# Interface mutations in a minibinder against ribonuclease VapC

The starting design is a 92-residue minibinder that lies against a mostly helical surface of its target, ribonuclease VapC. All structures and binding effects described here, however plausible, are computed predictions rather than measurements.

Target sequence: MTLFLLDTNAVSDLLRRPAGPVAERVRLVGEDNICMSIVVSAELEYGAGKKADRTLERRIEEIRRRIPVMAFEQPADLHYGIIRARLEAKGRQIGANDLFIAAHALALGATLVTDNIREFSRVPDLPIENWLRH

Starting design: SRRFFDRRLSQEIESIERHGAPELARTLRRLLERARESADDPRRQYDYDYAIAQAATTFNRAYRRHDGDVEAAEAAVERRRGGRIRELLARR

Modelled complex:
């Protein structure tokens, strides 16, 4: 049984398109196999707060009732440190929040669902799927 | 030179041994020894560190998922990590 960790863009597609491609994949793999990082939840909170959009705020609350928000805890900190050190040794970088999300996926043993394949493919042996594109 | 992550990785390996998987712990100790021997080559060193961390995470998650079934946890490590571990141990 595979656990899927949705990145911010994947969750946003669920919010915008309840019959869209991410929603279809959620239905196929089963809702019990879906989660998001606390980092993704934080990005959603920031986005809703900045827009002052009450409808969006309500939708985010509803989706968090369906999709667990996973706490960032050990061993995600260890994975974060090793990934960061390894990328730096190779002269490569990824975005700060994306590094936390990648480490979180590894700690959970999850497949990361993202459309940012170029950035996340820099993390070796991170299973990645794109539910927004082919 | 100083070894990043050595203490934390040692603790992960010791935990695996305490949970009843001494053969897996022994294998991961071989990777840790390789990491120690590679202290002046960070790219090589961190490959070993990464493999240990992934194996330990895989073991611990499977152990919990299967209600403390050590053999199921060891099988999960072999299935998901075994090929990479063997590749790293075959290096010179």
């Amino acid at each position: 049984m595979t656990l899927f960790l949705l990145d911010t863009n994947a969750v946003s597609d669920l919010l915008r398109r309840p019959a869209g491609p991410v929603a279809e994949r959620v239905r196929l793999v089963g809702e019990d196999n879906i989660c998001m990082s606390i980092v993704v939840s934080a990005e959603l909170e920031y986005g809703a707060g900045k827009k002052a959009d009450r409808t969006l705020e309500r939708r985010i609350e509803e989706i968090r009732r369906r999709i667990p928000v996973m706490a960032f805890e050990q061993p995600a900190d260890l994975h974060y440190g090793i990934i960061r050190a390894r990328l730096e040794a190779k002269g490569r970088q990824i975005g700060a929040n994306d590094l936390f999300i990648a480490a979180h996926a590894l700690a959970l043993g999850a497949t990361l669902v993202t459309d940012n394949i170029r950035e996340f493919s820099r993390v070796p042996d991170l299973p990645i799927e794109n539910w927004l594109r082919h | 030179s100083r070894r990043f992550f050595d203490r934390r990785l040692s603790q992960e390996i010791e935990s695996i041994e305490r949970h009843g998987a001494p053969e897996l712990a022994r294998t991961l100790r071989r990777l840790l020894e390789r990491a120690r021997e590679s202290a002046d080559d960070p790219r090589r060193q961190y490959d070993y560190d990464y493999a240990i961390a992934q194996a330990a995470t895989t073991f611990n998650r499977a152990y919990r998922r299967h209600d403390g079934d050590v053999e199921a946890a060891e099988a999960a490590v072999e299935r998901r990590r075994g090929g990479r571990i063997r590749e790293l141990l075959a290096r010179r």

Binder helix 3 supplies most of the interface. At one end, its Arg43, Tyr46 and Asp47 meet target Ala85, Arg86, Ala89 and Lys90. In the middle, its Asp49, Tyr50 and Ala53 cover a nonpolar patch of target Leu78, Ile82, Leu106 and Pro124. Farther along, its Thr57 and Arg61 reach target His79, Ala107 and Leu108. Outside this helix, binder Phe5 rests on the target around Gly81, and binder Arg8 pairs with target Asp77.

Each design carries one binder mutation and is compared with the current lead, initially the starting design.

## 1. Ala53Phe

Binder Ala53, midway along helix 3, sits against target Leu78. Of the current lead and the Ala53Phe variant, the lead is predicted to be the better binder by far. The variant has no reliable pose. The helix probably lies too close to the target here to admit a phenyl ring in place of a methyl group.

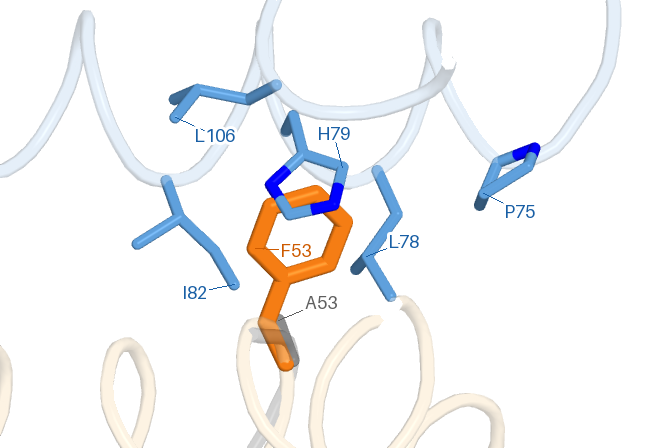
Ala53Phe laid onto the earlier pose, with the old side chain gray, the new one orange, and target Pro75, Leu78, His79, Ile82 and Leu106 blue. In every panel, a dashed line is a polar contact in that particular model; the text goes by what most predictions agree on, which may be fewer bonds.

## 2. Arg43Gln

Binder Arg43, early in helix 3, contacts target Ala89 and Lys90. Introduced into the current lead, Arg43Gln produces a loss in predicted binding. Glutamine still touches Lys90 but no longer Ala89, and the reduced packing may account for the loss.

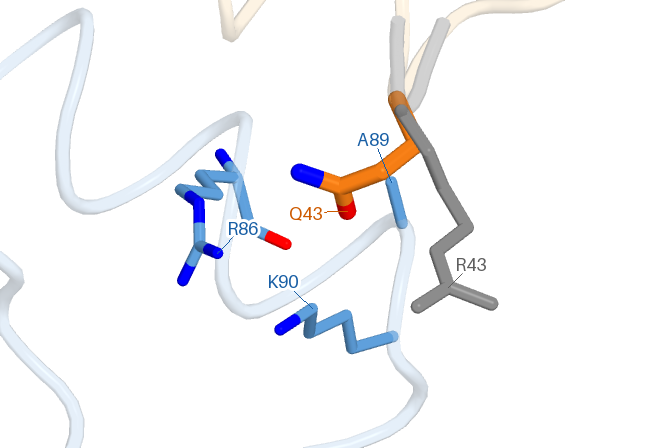
Arg43Gln beside target Arg86, Ala89 and Lys90.

## 3. Thr57Leu

Binder Thr57, in helix 3, hydrogen-bonds to target His79 and rests against target Ala107. Compared with the current lead, the Thr57Leu variant is expected to bind far more weakly. It cannot be placed on the target with confidence. Leucine lacks the hydroxyl needed for the hydrogen bond, and its bulk may also crowd the site.

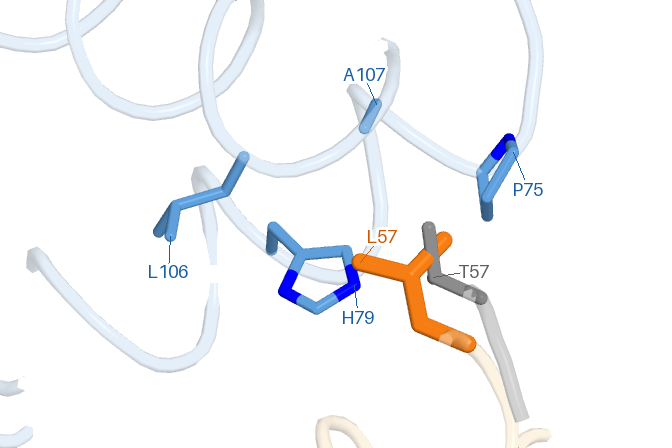
Thr57Leu with target Pro75, His79, Leu106 and Ala107.

## 4. Tyr46Ile

Binder Tyr46, in helix 3, lies across target Ala85, Arg86 and Ala89. Built from the current lead, the Tyr46Ile variant is modelled as the weaker binder. Isoleucine keeps Ala85 and Arg86 but loses Ala89, and binder Arg43 loses its contact with target Lys90. The shorter, branched side chain apparently cannot span the surface that the ring covers.

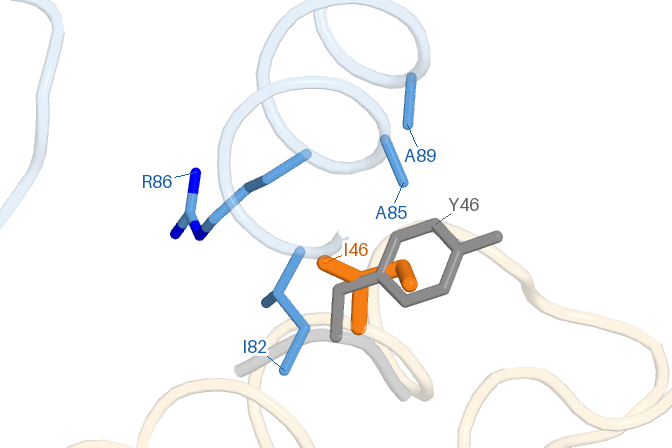
Tyr46Ile with target Ile82, Ala85, Arg86 and Ala89.

## 5. Arg43Pro

Proline replaces binder Arg43, which touches target Ala89 and Lys90. The prediction flags Arg43Pro as probably tighter than the current lead, and it is carried forward. Proline touches the same residues, so the contacts alone do not explain the gain. It may stiffen the start of the helix and remove repulsion from Lys90 while keeping the Ala89 contact that glutamine, also uncharged, gives up.

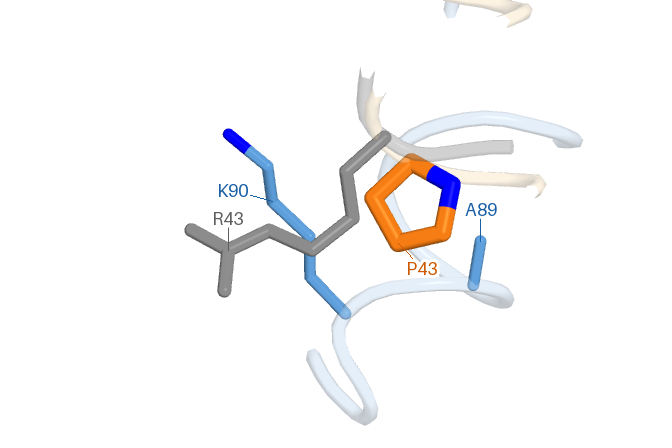
Arg43Pro beside target Ala89 and Lys90.

## 6. Asp47Glu

Binder Asp47, in helix 3, forms a salt bridge with target Arg86. Between the current lead and the Asp47Glu variant, the prediction strongly favors the lead. No dependable pose emerges for the variant. Because glutamate keeps the charge and adds only a methylene group, the exact placement of the carboxylate seems to matter.

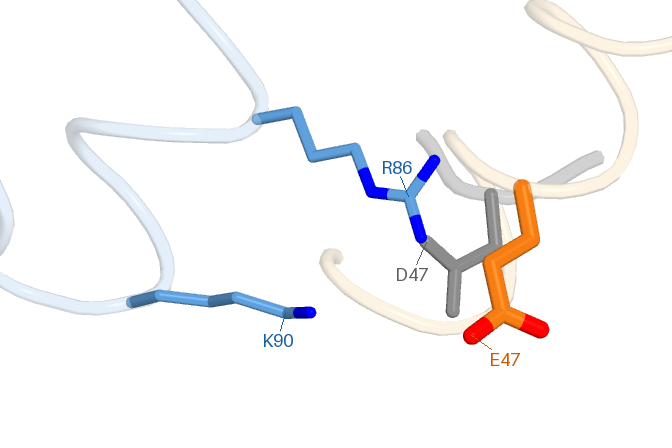
Asp47Glu with target Arg86 and Lys90.

## 7. Arg8Asn

In the current lead, binder Arg8 of helix 1 forms a salt bridge with target Asp77 and touches target Gln74 and Leu78. Introducing Arg8Asn produces a large loss in computed binding. The variant's position on the target is uncertain. Asparagine is short and neutral, so it probably supplies neither the charge pairing nor the packing of arginine.

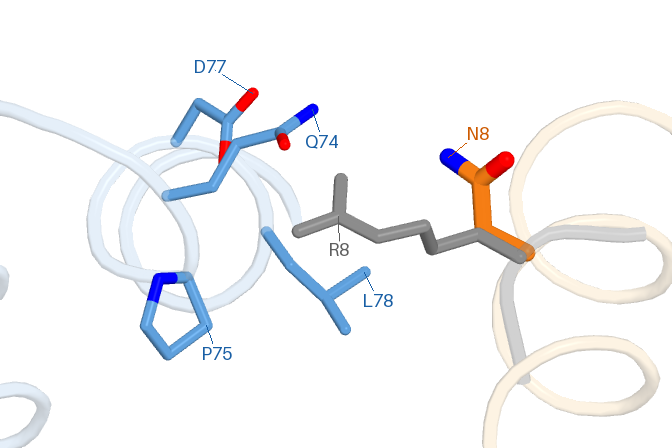
Arg8Asn with target Gln74, Pro75, Asp77 and Leu78.

## 8. Asp6Glu

Binder Asp6, in helix 1, makes no consistent contact with the target. Against the current lead, the Asp6Glu variant is predicted to bind more weakly. Glutamate makes no lasting contact either, although binder Tyr50 now also touches target Ile83. These contacts do not explain the loss. One possibility is that aspartate better stabilizes the start of the helix.

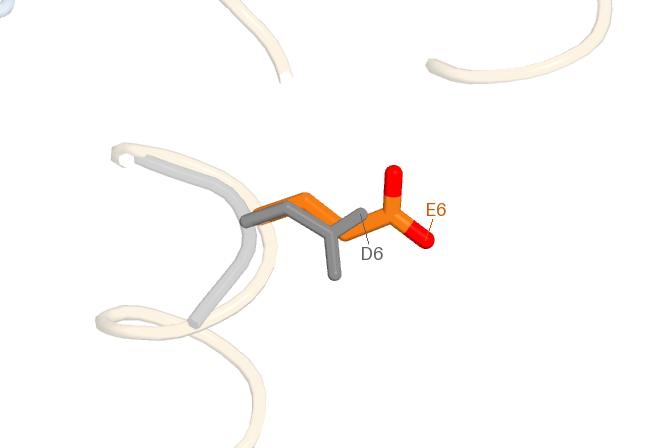
Asp6Glu, with no target residue near enough to be drawn.

## 9. Asp47Gln

A neutral amide replaces binder Asp47, the salt-bridge partner of target Arg86. Derived from the current lead, the Asp47Gln variant is computed to be much the weaker binder. It has no well-defined pose. Glutamine removes the charge and, like glutamate, lengthens the side chain, so both results suggest that a short acid suits this site.

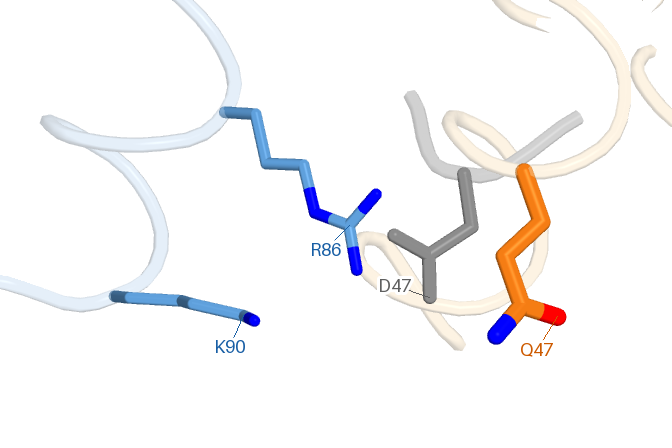
Asp47Gln with target Arg86 and Lys90.

## 10. Thr57Ile

Isoleucine replaces binder Thr57, which hydrogen-bonds to target His79 and touches target Ala107. Thr57Ile is flagged in the prediction as probably far looser than the current lead. The variant cannot be reliably positioned. Isoleucine keeps threonine's branching near the backbone but, like leucine, is larger and has no hydroxyl. Either difference could be responsible.

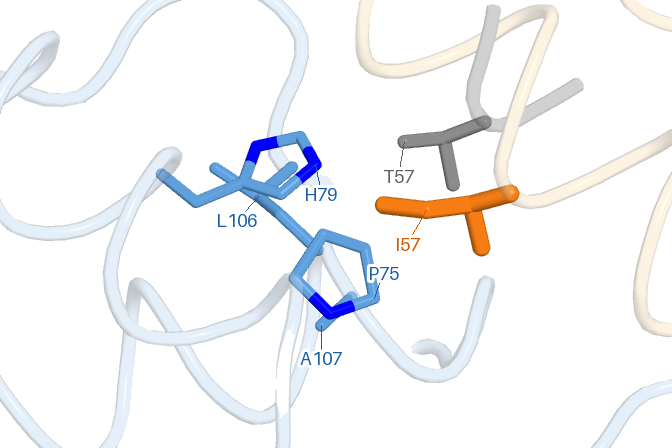
Thr57Ile with target Pro75, His79, Leu106 and Ala107.

## 11. Tyr46Arg

Arginine replaces binder Tyr46, whose ring covers target Ala85, Arg86 and Ala89. Of the current lead and the Tyr46Arg variant, the lead is expected to bind far better. No trustworthy pose is found for the variant. Loss of the ring probably costs packing, as with isoleucine, and a positive charge near Arg86 may add repulsion.

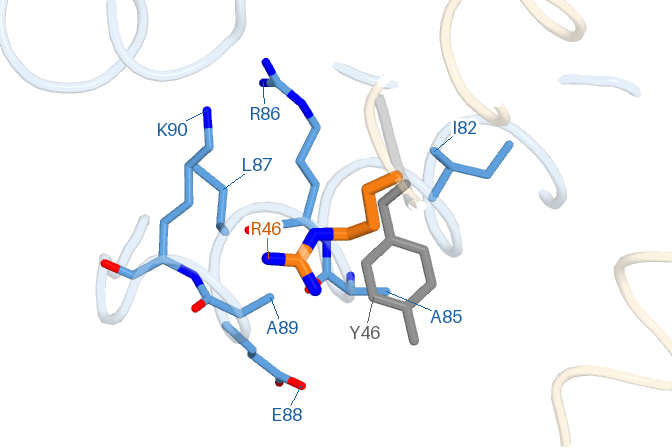
Tyr46Arg laid onto the earlier pose, with target residues including Ala85, Arg86, Ala89 and Lys90.

## 12. Phe5Tyr

Binder Phe5, in the loop before helix 1, rests on target Gly81, Ile82 and Ala85. Introduced into the current lead, Phe5Tyr produces a large loss in predicted binding. Tyrosine hydrogen-bonds to the Gly81 backbone and still contacts Gly81 and Ile82, but not Ala85. The new bond may not repay the cost of stripping water from a hydroxyl and fitting it against a largely nonpolar surface.

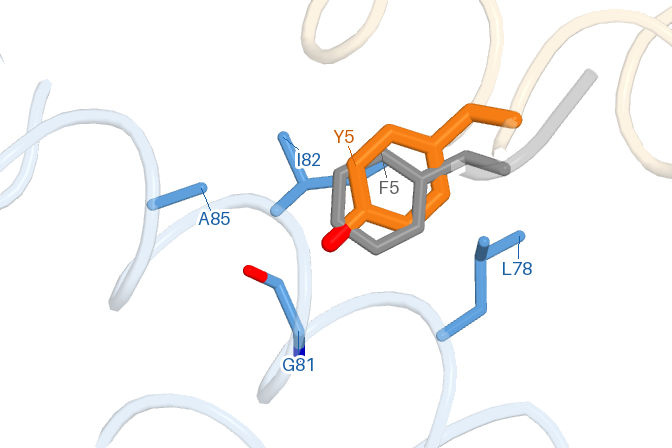
Phe5Tyr with target Leu78, Gly81, Ile82 and Ala85.

## 13. Arg61Ile

Binder Arg61, late in helix 3, hydrogen-bonds to the backbone of target Leu108 and contacts both that residue and target Gly109. Relative to the current lead, the Arg61Ile variant is predicted to bind more tightly, and it becomes the lead.

Isoleucine only grazes target Ala107, Leu108 and Gly109, so added contact does not explain the gain. A compact nonpolar side chain may be less costly to hold beside this uncharged patch than a flexible, charged one.

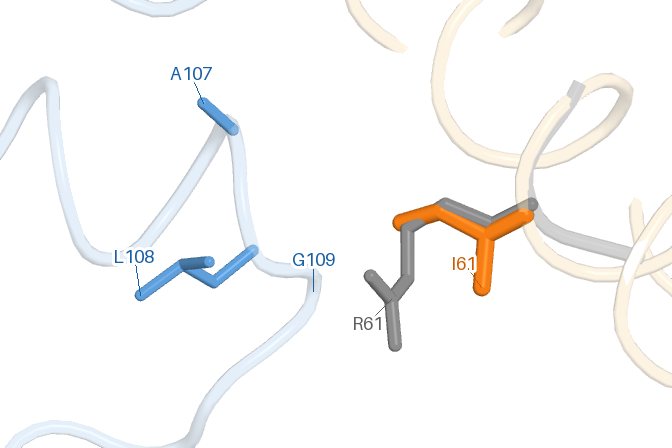
Arg61Ile with target Ala107, Leu108 and Gly109.

## 14. Tyr46Ile

This mutation recurs in a lead carrying Arg43Pro + Arg61Ile, where binder Tyr46 still spans target Ala85, Arg86 and Ala89. Built on this background, the variant is modelled as much the weaker binder. This time no pose can be assigned with confidence. The loss is larger than in design 4 and again suggests a need for the broad ring.

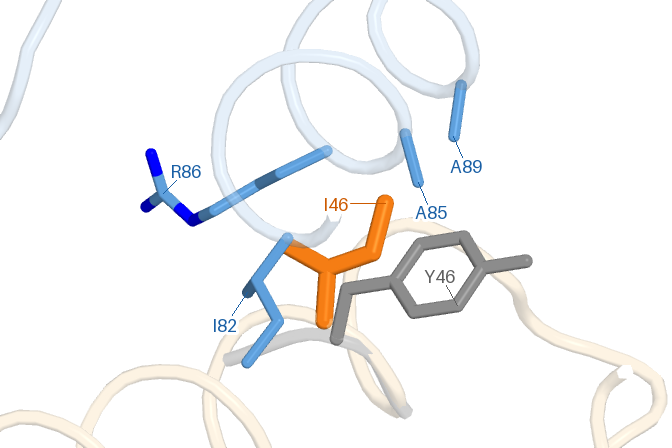
Tyr46Ile laid onto the earlier pose, with target Ile82, Ala85, Arg86 and Ala89.

## 15. Phe4Arg

Binder Phe4, in the N-terminal loop, has no persistent contact with the target. In predicted binding, Phe4Arg is probably indistinguishable from the current lead, and it is not retained. Arginine also forms no stable contact, which may be why so large a chemical change has so little effect.

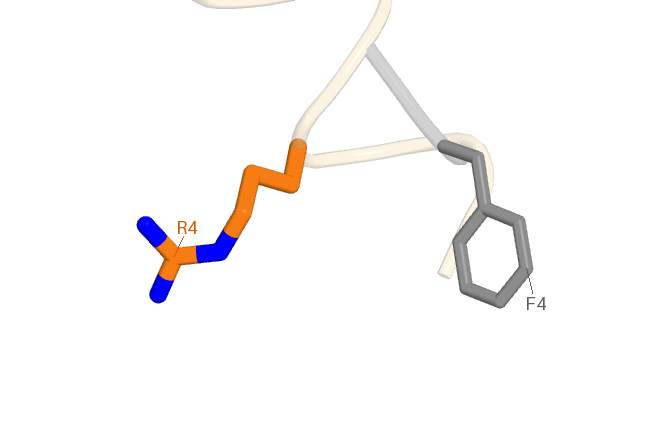
Phe4Arg, with the old binder laid onto the new pose and no target residue near enough to be drawn.

## 16. Phe5Tyr

Tyrosine again replaces binder Phe5, which contacts target Gly81, Ile82 and Ala85, now in a lead containing Ile61. Of the two, the current lead is by far the better predicted binder. Tyrosine hydrogen-bonds to the Gly81 backbone and this time keeps all of phenylalanine's contacts. The hydroxyl itself is therefore a likelier cause of both losses than the missing Ala85 contact in design 12.

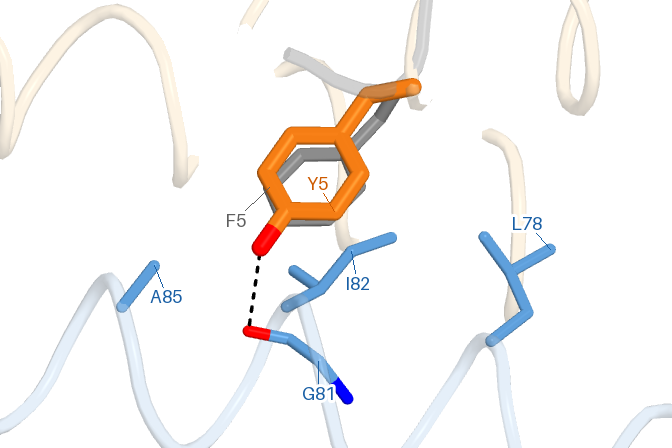
Phe5Tyr beside target Leu78, Gly81, Ile82 and Ala85.

## 17. Gln54Leu

Binder Gln54, in helix 3, only brushes target His79, Leu106, Pro124 and Asp125. Introduced into the current lead, Gln54Leu produces a gain in computed binding and is kept. Leucine settles against His79 and Asp125. Firmer packing is the likely reason, perhaps helped by leucine's preference for helices.

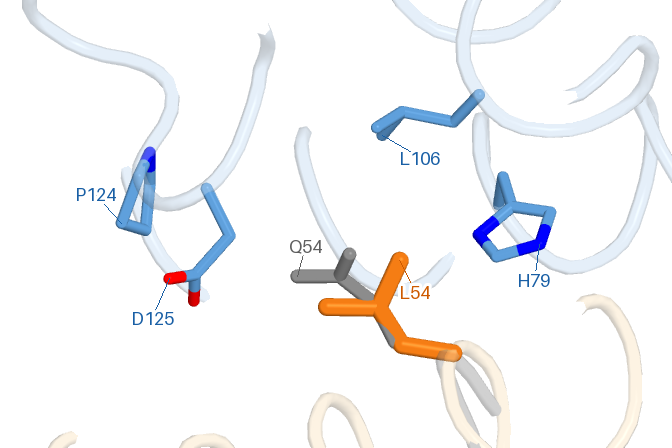
Gln54Leu with target His79, Leu106, Pro124 and Asp125.

## 18. Phe4Arg

Binder Phe4 still makes no regular target contact in the lead that now includes Leu54. The Phe4Arg variant and the current lead are expected to bind about equally, and the lead is unchanged. Arginine again finds no lasting partner, consistent with a position that contributes little to the interface.

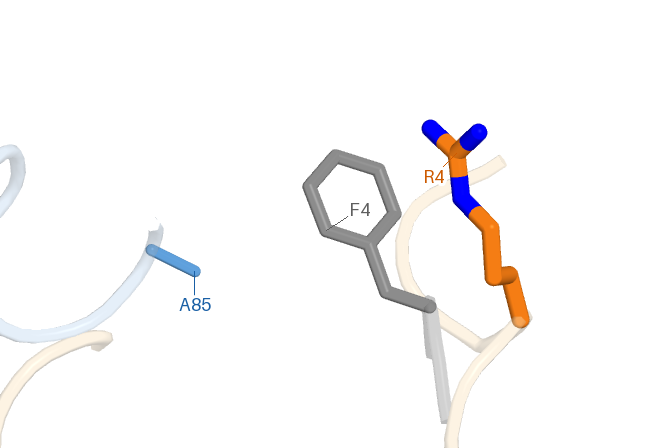
Phe4Arg with target Ala85.

## The final design

The best design overall is design 17, which carries Arg43Pro + Gln54Leu + Arg61Ile. It is predicted to bind far better than the starting design, and its interface is modelled with confidence.

Final sequence: SRRFFDRRLSQEIESIERHGAPELARTLRRLLERARESADDPPRQYDYDYAIALAATTFNIAYRRHDGDVEAAEAAVERRRGGRIRELLARR

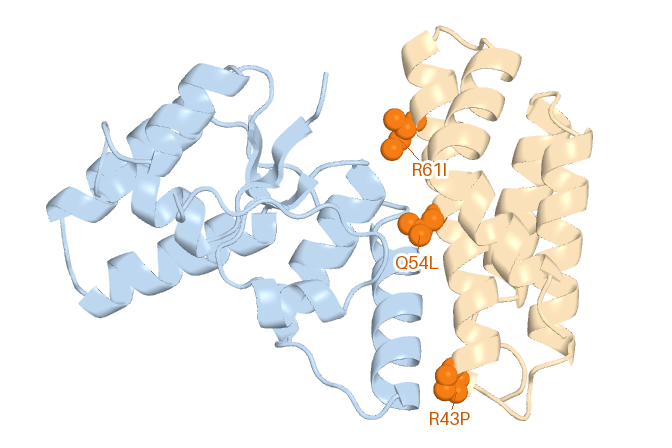
The whole final complex, with the target pale blue, the binder pale orange and the side chains that differ from the start as orange spheres.

## What VapC wants from a binder

The predictions favor aromatic rings along the target helix that carries Ile82. Binder position 5 does best with phenylalanine, over target Leu78, Gly81, Ile82 and Ala85, and position 46 with tyrosine, across target Ala85, Arg86 and Ala89. Binder Tyr50 covers target Ile82, Leu106 and Pro124 and hydrogen-bonds to the Pro124 backbone, although no mutation tests its importance. Binder position 53, facing target Leu78, appears to need a small side chain.

Around this core, the predictions favor closely matched polar partners: binder Arg8 for target Asp77, binder Asp47 for target Arg86, and binder Thr57 for target His79. At the margins they favor nonpolar side chains, with binder Pro43 against target Ala89 and Lys90, binder Leu54 against target His79 and Asp125, and binder Ile61, which rests on target Leu108 in the final complex. Binder position 4 accepts either phenylalanine or arginine.

The binder changes predicted to weaken binding are a bulky ring at 53, larger nonpolar residues at 57, loss of the ring at 46, a short neutral residue at 8, and glutamine at 43 or 47. Even conservative substitutions are disfavored in places, namely an added hydroxyl at position 5 and an added methylene at position 6 or 47.